The surface that the binder covered was a largely nonpolar patch on the LysR substrate-binding domain-containing protein from Nocardia. Prolines, leucines and aromatic side chains lay across short helices, a strand and the adjoining loops, with an asparagine and some exposed backbone among them.

The target sequence was: MRHQPTALGWVETEVSDAPMWDRAQVRRLARHLGYVVVWPEPSVIPLVDQVRAADVDVVITPSPGHLSPLVLNAVLYVAEIETCSPRLSFARWTALREGVFA

The starting design, a helical minibinder of 71 residues, was: SKEEFVELMKSELEEVADEVGSDEELEEEKERLLEQFANAIKGAADEEAIEQLKDAFLAYYRALLKAKLAQ

Co-folded model of the target and the binder:
């Protein structure tokens, strides 16, 4: 159990038309949800690996279009995902195949 | 079989589109997602991994539908 909830802010620059606006929306949602936001360094490292390295509770992103289904699947093994617009929440895969559920 | 999972995925994507609401652009996205799913399951270790991929793709498509309709 973590002592302090943290969130990774995720804005995909190839998707965003307004990156500063998108980052502001992520910060606003994080504040509302009670998370401390960390931002990834510019990197070619896959999002899931950045999530693991940062040891965050949640990824917060402007909209589903900033992700892909493969990224969504990978991240949900280790963190929750929250989107700003539309406002959606994705719970972790609580029934992990690695035997947590069984 | 993997072919059976692809057919199931197609049916479930259609059900989600019916439930949430869709348009011509989202139908094109559905076809693209189905192709991605078919490729992704080629590398899956077992049927449990395929089921998780299916759940992720369905969740993603549902989210795209909601994003588009909210515009």
């Amino acid at each position: 159990m973590r002592h302090q909830p943290t969130a990774l802010g995720w804005v995909e620059t190839e998707v965003s038309d307004a990156p500063m606006w998108d980052r502001a929306q992520v910060r606003r949602l994080a504040r509302h949800l009670g998370y401390v936001v960390v931002w990834p360094e510019p990197s070619v490292i896959p999002l899931v690996d950045q999530v693991r390295a940062a040891d965050v509770d949640v990824v917060i992103t402007p909209s589903p279009g900033h992700l892909s289904p493969l990224v969504l699947n990978a991240v949900l093994y280790v963190a929750e995902i929250e989107t700003c617009s539309p406002r959606l929440s994705f719970a972790r895969w609580t029934a992990l195949r690695e035997g947590v559920f069984a | 079989s993997k072919e059976e999972f692809v057919e199931l995925m197609k049916s479930e994507l259609e059900e989600v589109a019916d439930e949430v609401g869709s348009d011509e652009e989202l139908e094109e996205e559905k076809e693209r997602l189905l192709e991605q799913f078919a490729n992704a399951i080629k590398g899956a270790a077992d049927e449990e991994a395929i089921e998780q991929l299916k759940d992720a793709f369905l969740a993603y498509y549902r989210a795209l539908l909601k994003a588009k309709l909210a515009q």

All structures here were predictions, and every change in binding was computed from them rather than measured.

The binder's third helix made most of the initial contacts. Its Q52 lay against target Y77 and W93, A56 against N73, and F57 against P69 and L70. Binder Y60 rested on target L67, S68 and P69 and hydrogen-bonded to the L67 backbone. Farther along, binder A63 met target P64 and F90, and A67 met P86. From the second helix, L33 reached target P69.

The first step changed the binder from E to K at position 29 and Q to R at position 52, and predicted binding became stronger. Position 29 had no lasting target contact either way. R52 kept the glutamine's packing against target Y77 and W93 and added a hydrogen bond to the T94 backbone, while binder L53 gained contact with target N73. Arginine can lie along aromatic rings and still donate hydrogen bonds at its tip, a plausible though unisolated source of the gain. This became the running best.

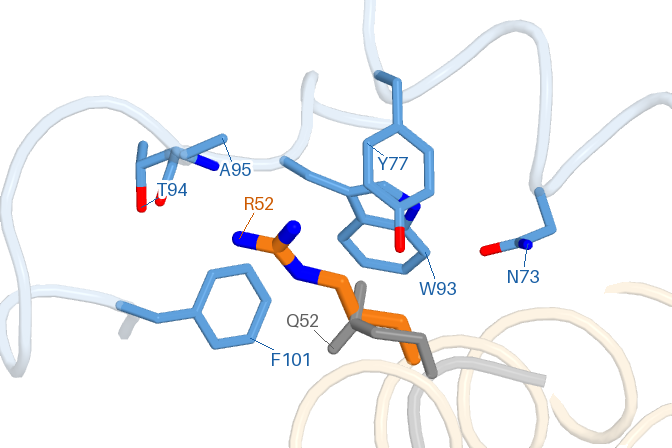
Q to R at position 52 near target Y77, W93 and T94, with the old side chain gray, the new one orange and target residues blue. Here and below, any dashes link polar atoms that lie close in one sampled model; the text goes by what most predictions agree on, which may be fewer bonds.

Mutating Q to E at position 36 and A to E at position 59 left predicted binding about the same. Residue 36 still only grazed target P69, and residue 59 still leaned on target F90. Both sites apparently tolerated a charge, but the running best stood.

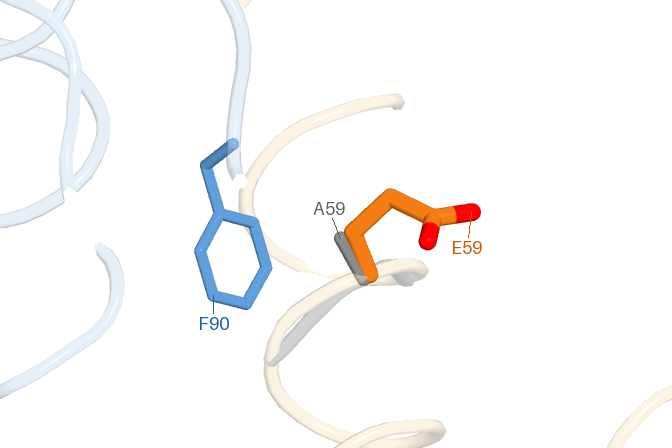
A to E at position 59 beside target F90.

With N to E at position 39 and A to I at position 56, predicted binding was far weaker. Residue 39 stayed off the target. A56 had nestled against target L72, N73 and W93, and isoleucine reached L76 and F90 as well. However, binder D55 lost target W93, and Y60 traded its packing on target L67 for P64. The branched side chain may have wedged the helix out of its close fit.

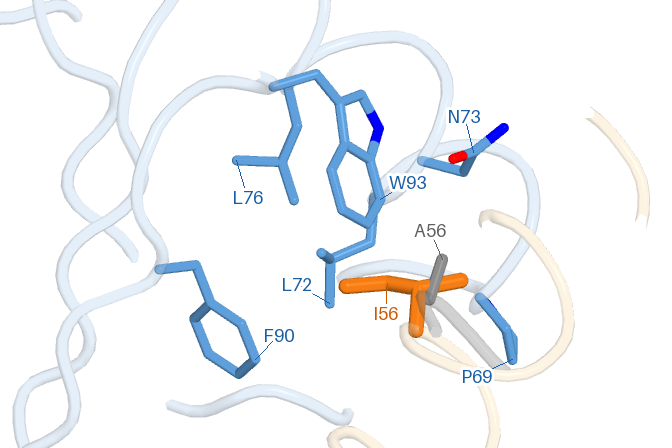
A to I at position 56 among target L72, N73, L76, F90 and W93.

The next step combined A to Y at position 40, Y to R at position 60 and A to G at position 67, and predicted binding weakened sharply. No reliable arrangement of the complex emerged. Losing the tyrosine ring and the methyl group against target P86 could both have mattered, as could added bulk near target L70.

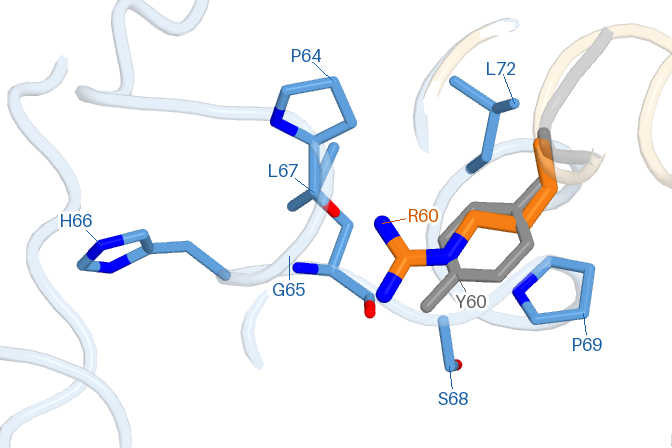
Y to R at position 60, laid onto the earlier design's pose near target L67, S68 and P69.

Much weaker predicted binding also followed Q to F at position 36 with R to E at position 52. The binder could not be placed with confidence. Glutamate cannot donate arginine's hydrogen bond to the target T94 backbone, although the new ring near target P69 may have shared the blame.

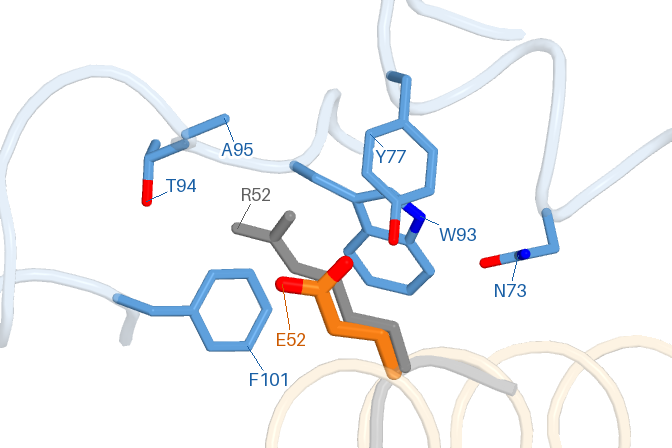
R to E at position 52, laid onto the earlier design's pose near target Y77, W93 and T94.

Three mutations, V to I at position 6, L to F at position 26 and Q to E at position 36, together strengthened predicted binding. The first two lay away from the target, and residue 36 still just brushed target P69. Binder L64 newly met target P64, perhaps through an adjustment of the helices, but the contacts offered no direct explanation. All three were carried forward.

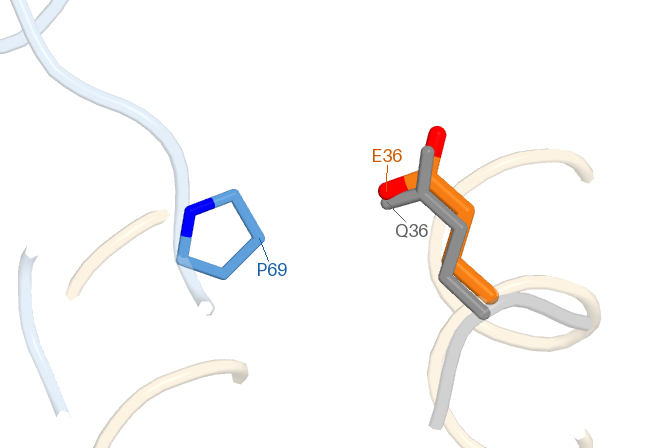
Q to E at position 36 near target P69.

Pairing A to E at position 59 with L to F at position 65 made no appreciable difference to predicted binding. Residue 59 loosened its contact with target F90, and residue 65 stayed clear of the target. Binder K66 and A70 gained target P86, and A67 gained P64, without evident benefit. Neither mutation was kept.

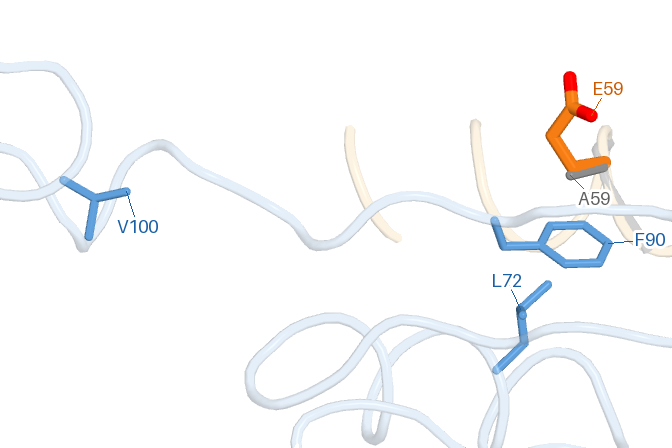
A to E at position 59 near target L72 and F90.

Predicted binding was weaker after F to Y at position 57 and K to E at position 66. Y57 still covered target P69 and L70, but brought a hydroxyl to a nonpolar spot. K66 had skimmed target P86 and L88, whereas glutamate skimmed only P86. Binder D55 and A56 lost target W93, and L64 lost P64, suggesting a general loosening.

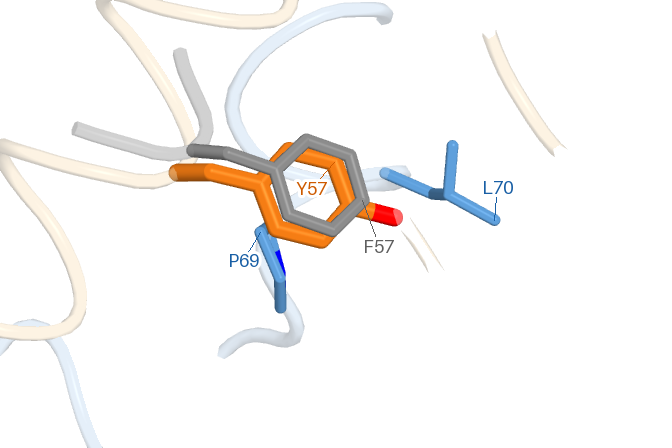
F to Y at position 57 against target P69 and L70.

A to M at position 49 with Y to W at position 60 gave far weaker predicted binding and no trustworthy complex. A49 had only brushed target Y77. Tryptophan, though aromatic, is wider than tyrosine and holds its donor elsewhere, so it may have been unable to reproduce the bond to target L67.

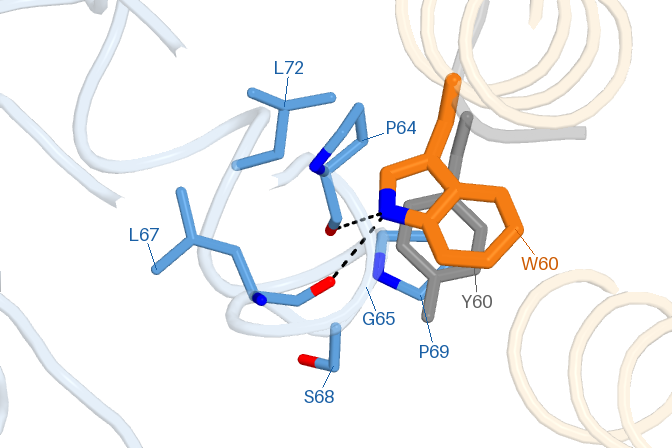
Y to W at position 60 near target L67, S68 and P69.

When Y to F at position 60 accompanied R to Y at position 62 and K to D at position 66, predicted binding again became much weaker. The binding arrangement was uncertain. R62 had made no stable target contact and K66 only marginal ones, so suspicion fell on removing the hydroxyl, Y60's likely link to the target backbone.

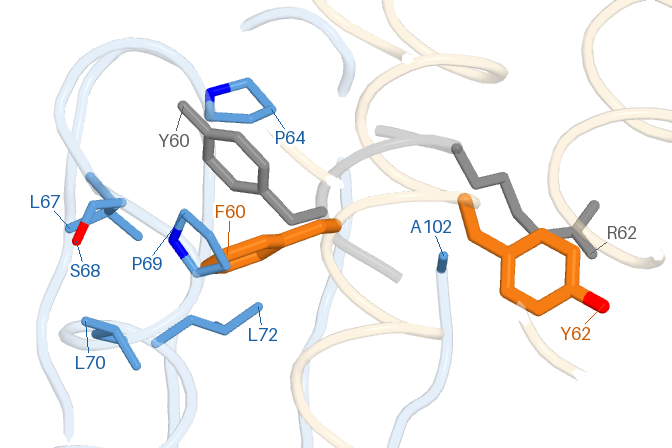
Y to F at position 60 and R to Y at position 62, laid onto the earlier design's pose near target L67, S68 and P69.

A step comprising F to W at position 57, K to G at position 66 and A to P at position 67 greatly weakened predicted binding. The binder shifted. W57 held target P69 but not L70, and residues 66 and 67 left the target. Binder Y60 lost its hydrogen bond, while D55 and A56 lost target W93. Glycine and proline may have unsettled the helix, and the larger ring may have fitted poorly.

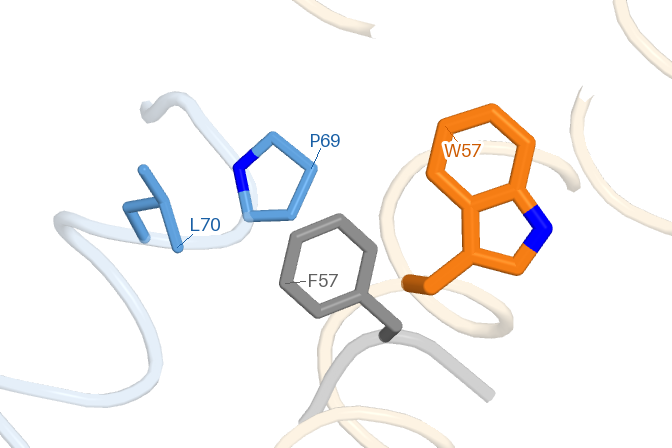
F to W at position 57 near target P69 and L70.

Changing A to L at position 56 and F to K at position 57 made predicted binding far weaker, with no dependable placement. Leucine probably crowded target L72 and N73, while lysine put a charge where a ring had covered target P69 and L70.

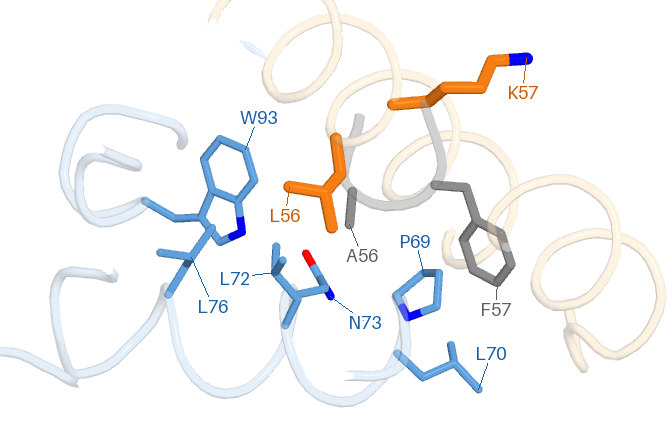
A to L at position 56 and F to K at position 57 near target P69, L70, L72 and N73.

L to P at position 53 and A to I at position 56 likewise left predicted binding much weaker. The complex was poorly defined. Both original residues had touched target N73, and a helix-breaking proline one turn from added bulk may have spoiled that fit.

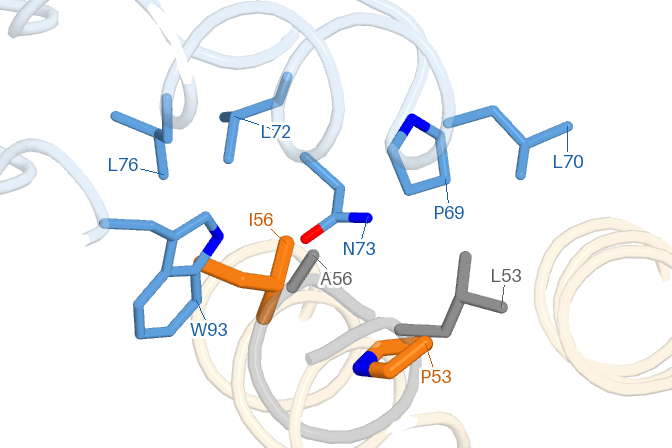
L to P at position 53 and A to I at position 56 near target L72, N73 and W93.

After L to F at position 65 and K to M at position 66, predicted binding was stronger. F65 made no persistent target contact, but M66 settled against target L88, which lysine had scarcely reached. Binder L33 lost target P69, and A56 lost W93. Since F65 had brought no gain in an earlier pairing, the flexible, nonpolar methionine was the likelier contributor. Both mutations entered the running best.

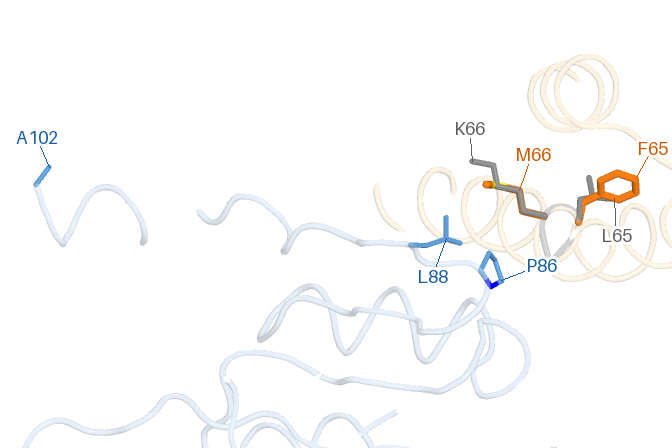
L to F at position 65 and K to M at position 66 near target P86 and L88.

Combining Y to F at position 60 with A to F at position 63 produced far weaker predicted binding. No convincing complex formed in the prediction. The tyrosine hydroxyl was again absent, and a large ring replaced the methyl group against target P64. Either could have been responsible.

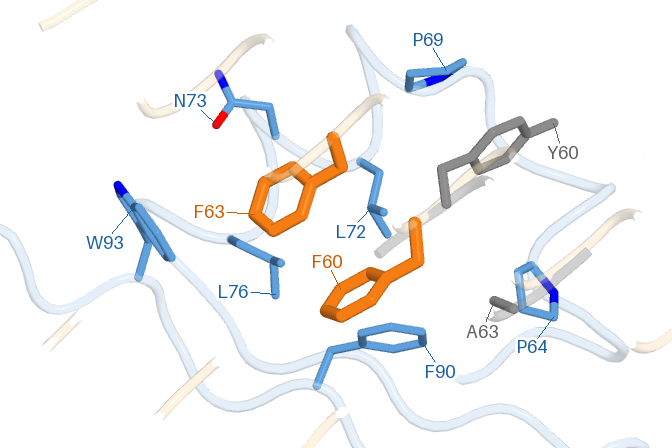
Y to F at position 60 and A to F at position 63 near target P64, P69 and F90.

Predicted binding weakened steeply with D to P at position 55, A to L at position 56 and Y to R at position 60. The binder's position was unresolved. D55 had only grazed target W93, but proline there threatened the helix, alongside extra bulk facing target L72 and N73 and the loss of the tyrosine.

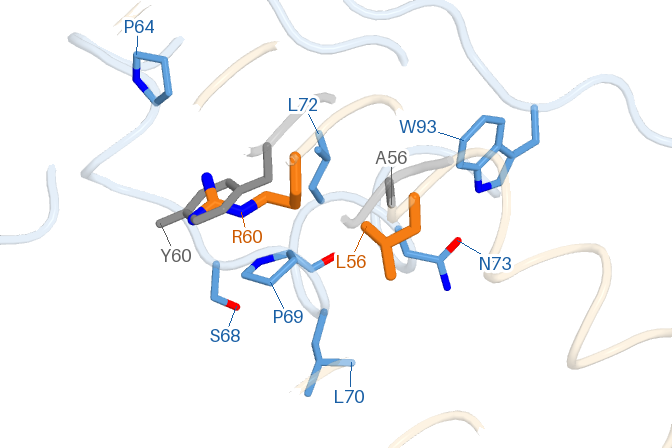
A to L at position 56 and Y to R at position 60, laid onto the earlier design's pose near target P69, L72 and N73.

R to Q at position 52 with A to S at position 63 also made predicted binding far weaker, leaving no credible arrangement. The earlier glutamine had lacked the bond to target T94, yet the starting design had docked with it. A polar serine against target P64 may therefore have added to the cost.

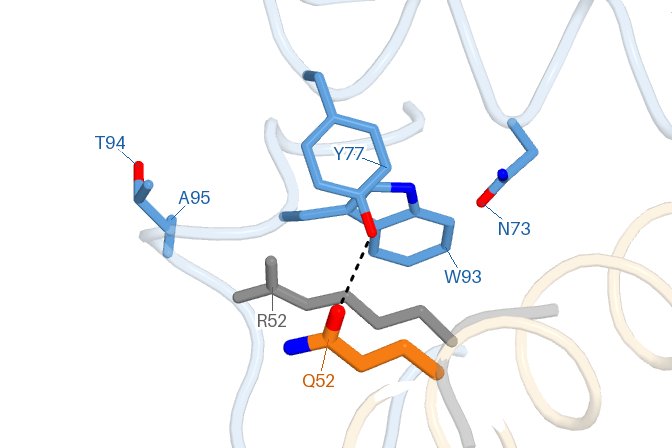
R to Q at position 52 near target Y77, W93 and T94.

The mutations A to T at position 49 and L to A at position 53 weakened predicted binding. Residue 49 remained at the fringe of target Y77, while alanine hardly reached target N73, where leucine had packed. New contacts from binder L33, Y60 and M66 to target P69, L72 and P86, respectively, apparently did not compensate.

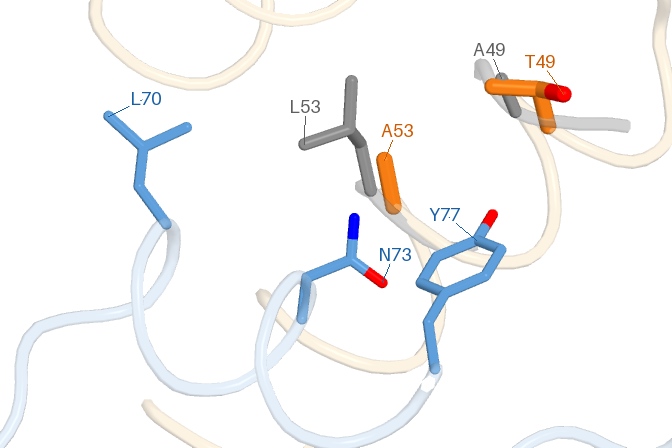
A to T at position 49 and L to A at position 53 near target N73 and Y77.

With R to W at position 52 and Y to L at position 60, predicted binding was much weaker. The binder found no well-supported position. Both residues that had hydrogen-bonded to the target backbone, at T94 and L67, were replaced, and hydrophobic bulk seemed a poor substitute.

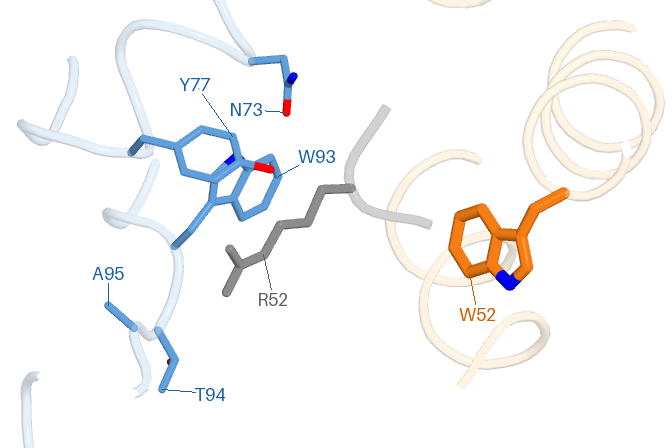
R to W at position 52, laid onto the earlier design's pose near target Y77, W93 and T94.

The best design overall carried the binder mutations I6, F26, K29, E36, R52, F65 and M66. Its interface was confidently modelled, and its predicted binding was far stronger than at the start.

Its sequence was: SKEEFIELMKSELEEVADEVGSDEEFEEKKERLLEEFANAIKGAADEEAIERLKDAFLAYYRALFMAKLAQ

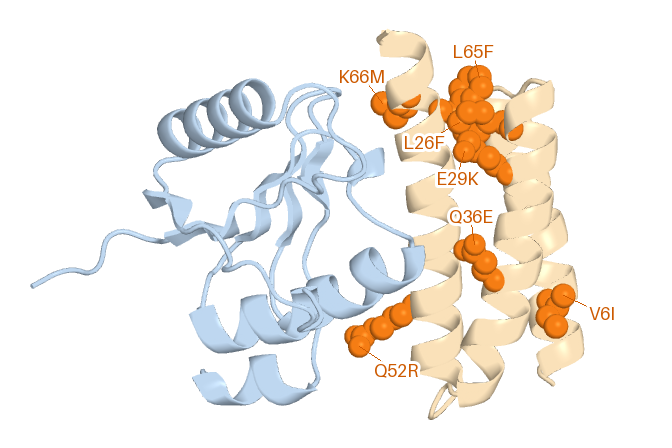
The final complex, with the target pale blue, the binder pale orange and side chains that differ from the start as orange spheres.

For this target, the predictions favored one closely fitted helix with a backbone hydrogen bond at two points: binder R52 to target T94, beside Y77 and W93, and binder Y60 to target L67. Every variant replacing either was predicted to bind far more weakly, though always with other mutations present. Around them, the favored binder residues were nonpolar: leucine at 53 against target N73, phenylalanine at 57 over P69 and L70, leucine at 64 against P64, and methionine at 66 against L88. Small alanines suited binder positions 56, 63 and 67. The predictions argued against bulk at 56 and 63, polar or larger replacements at 57, acidic residues at 66, and proline or glycine within the binding helix.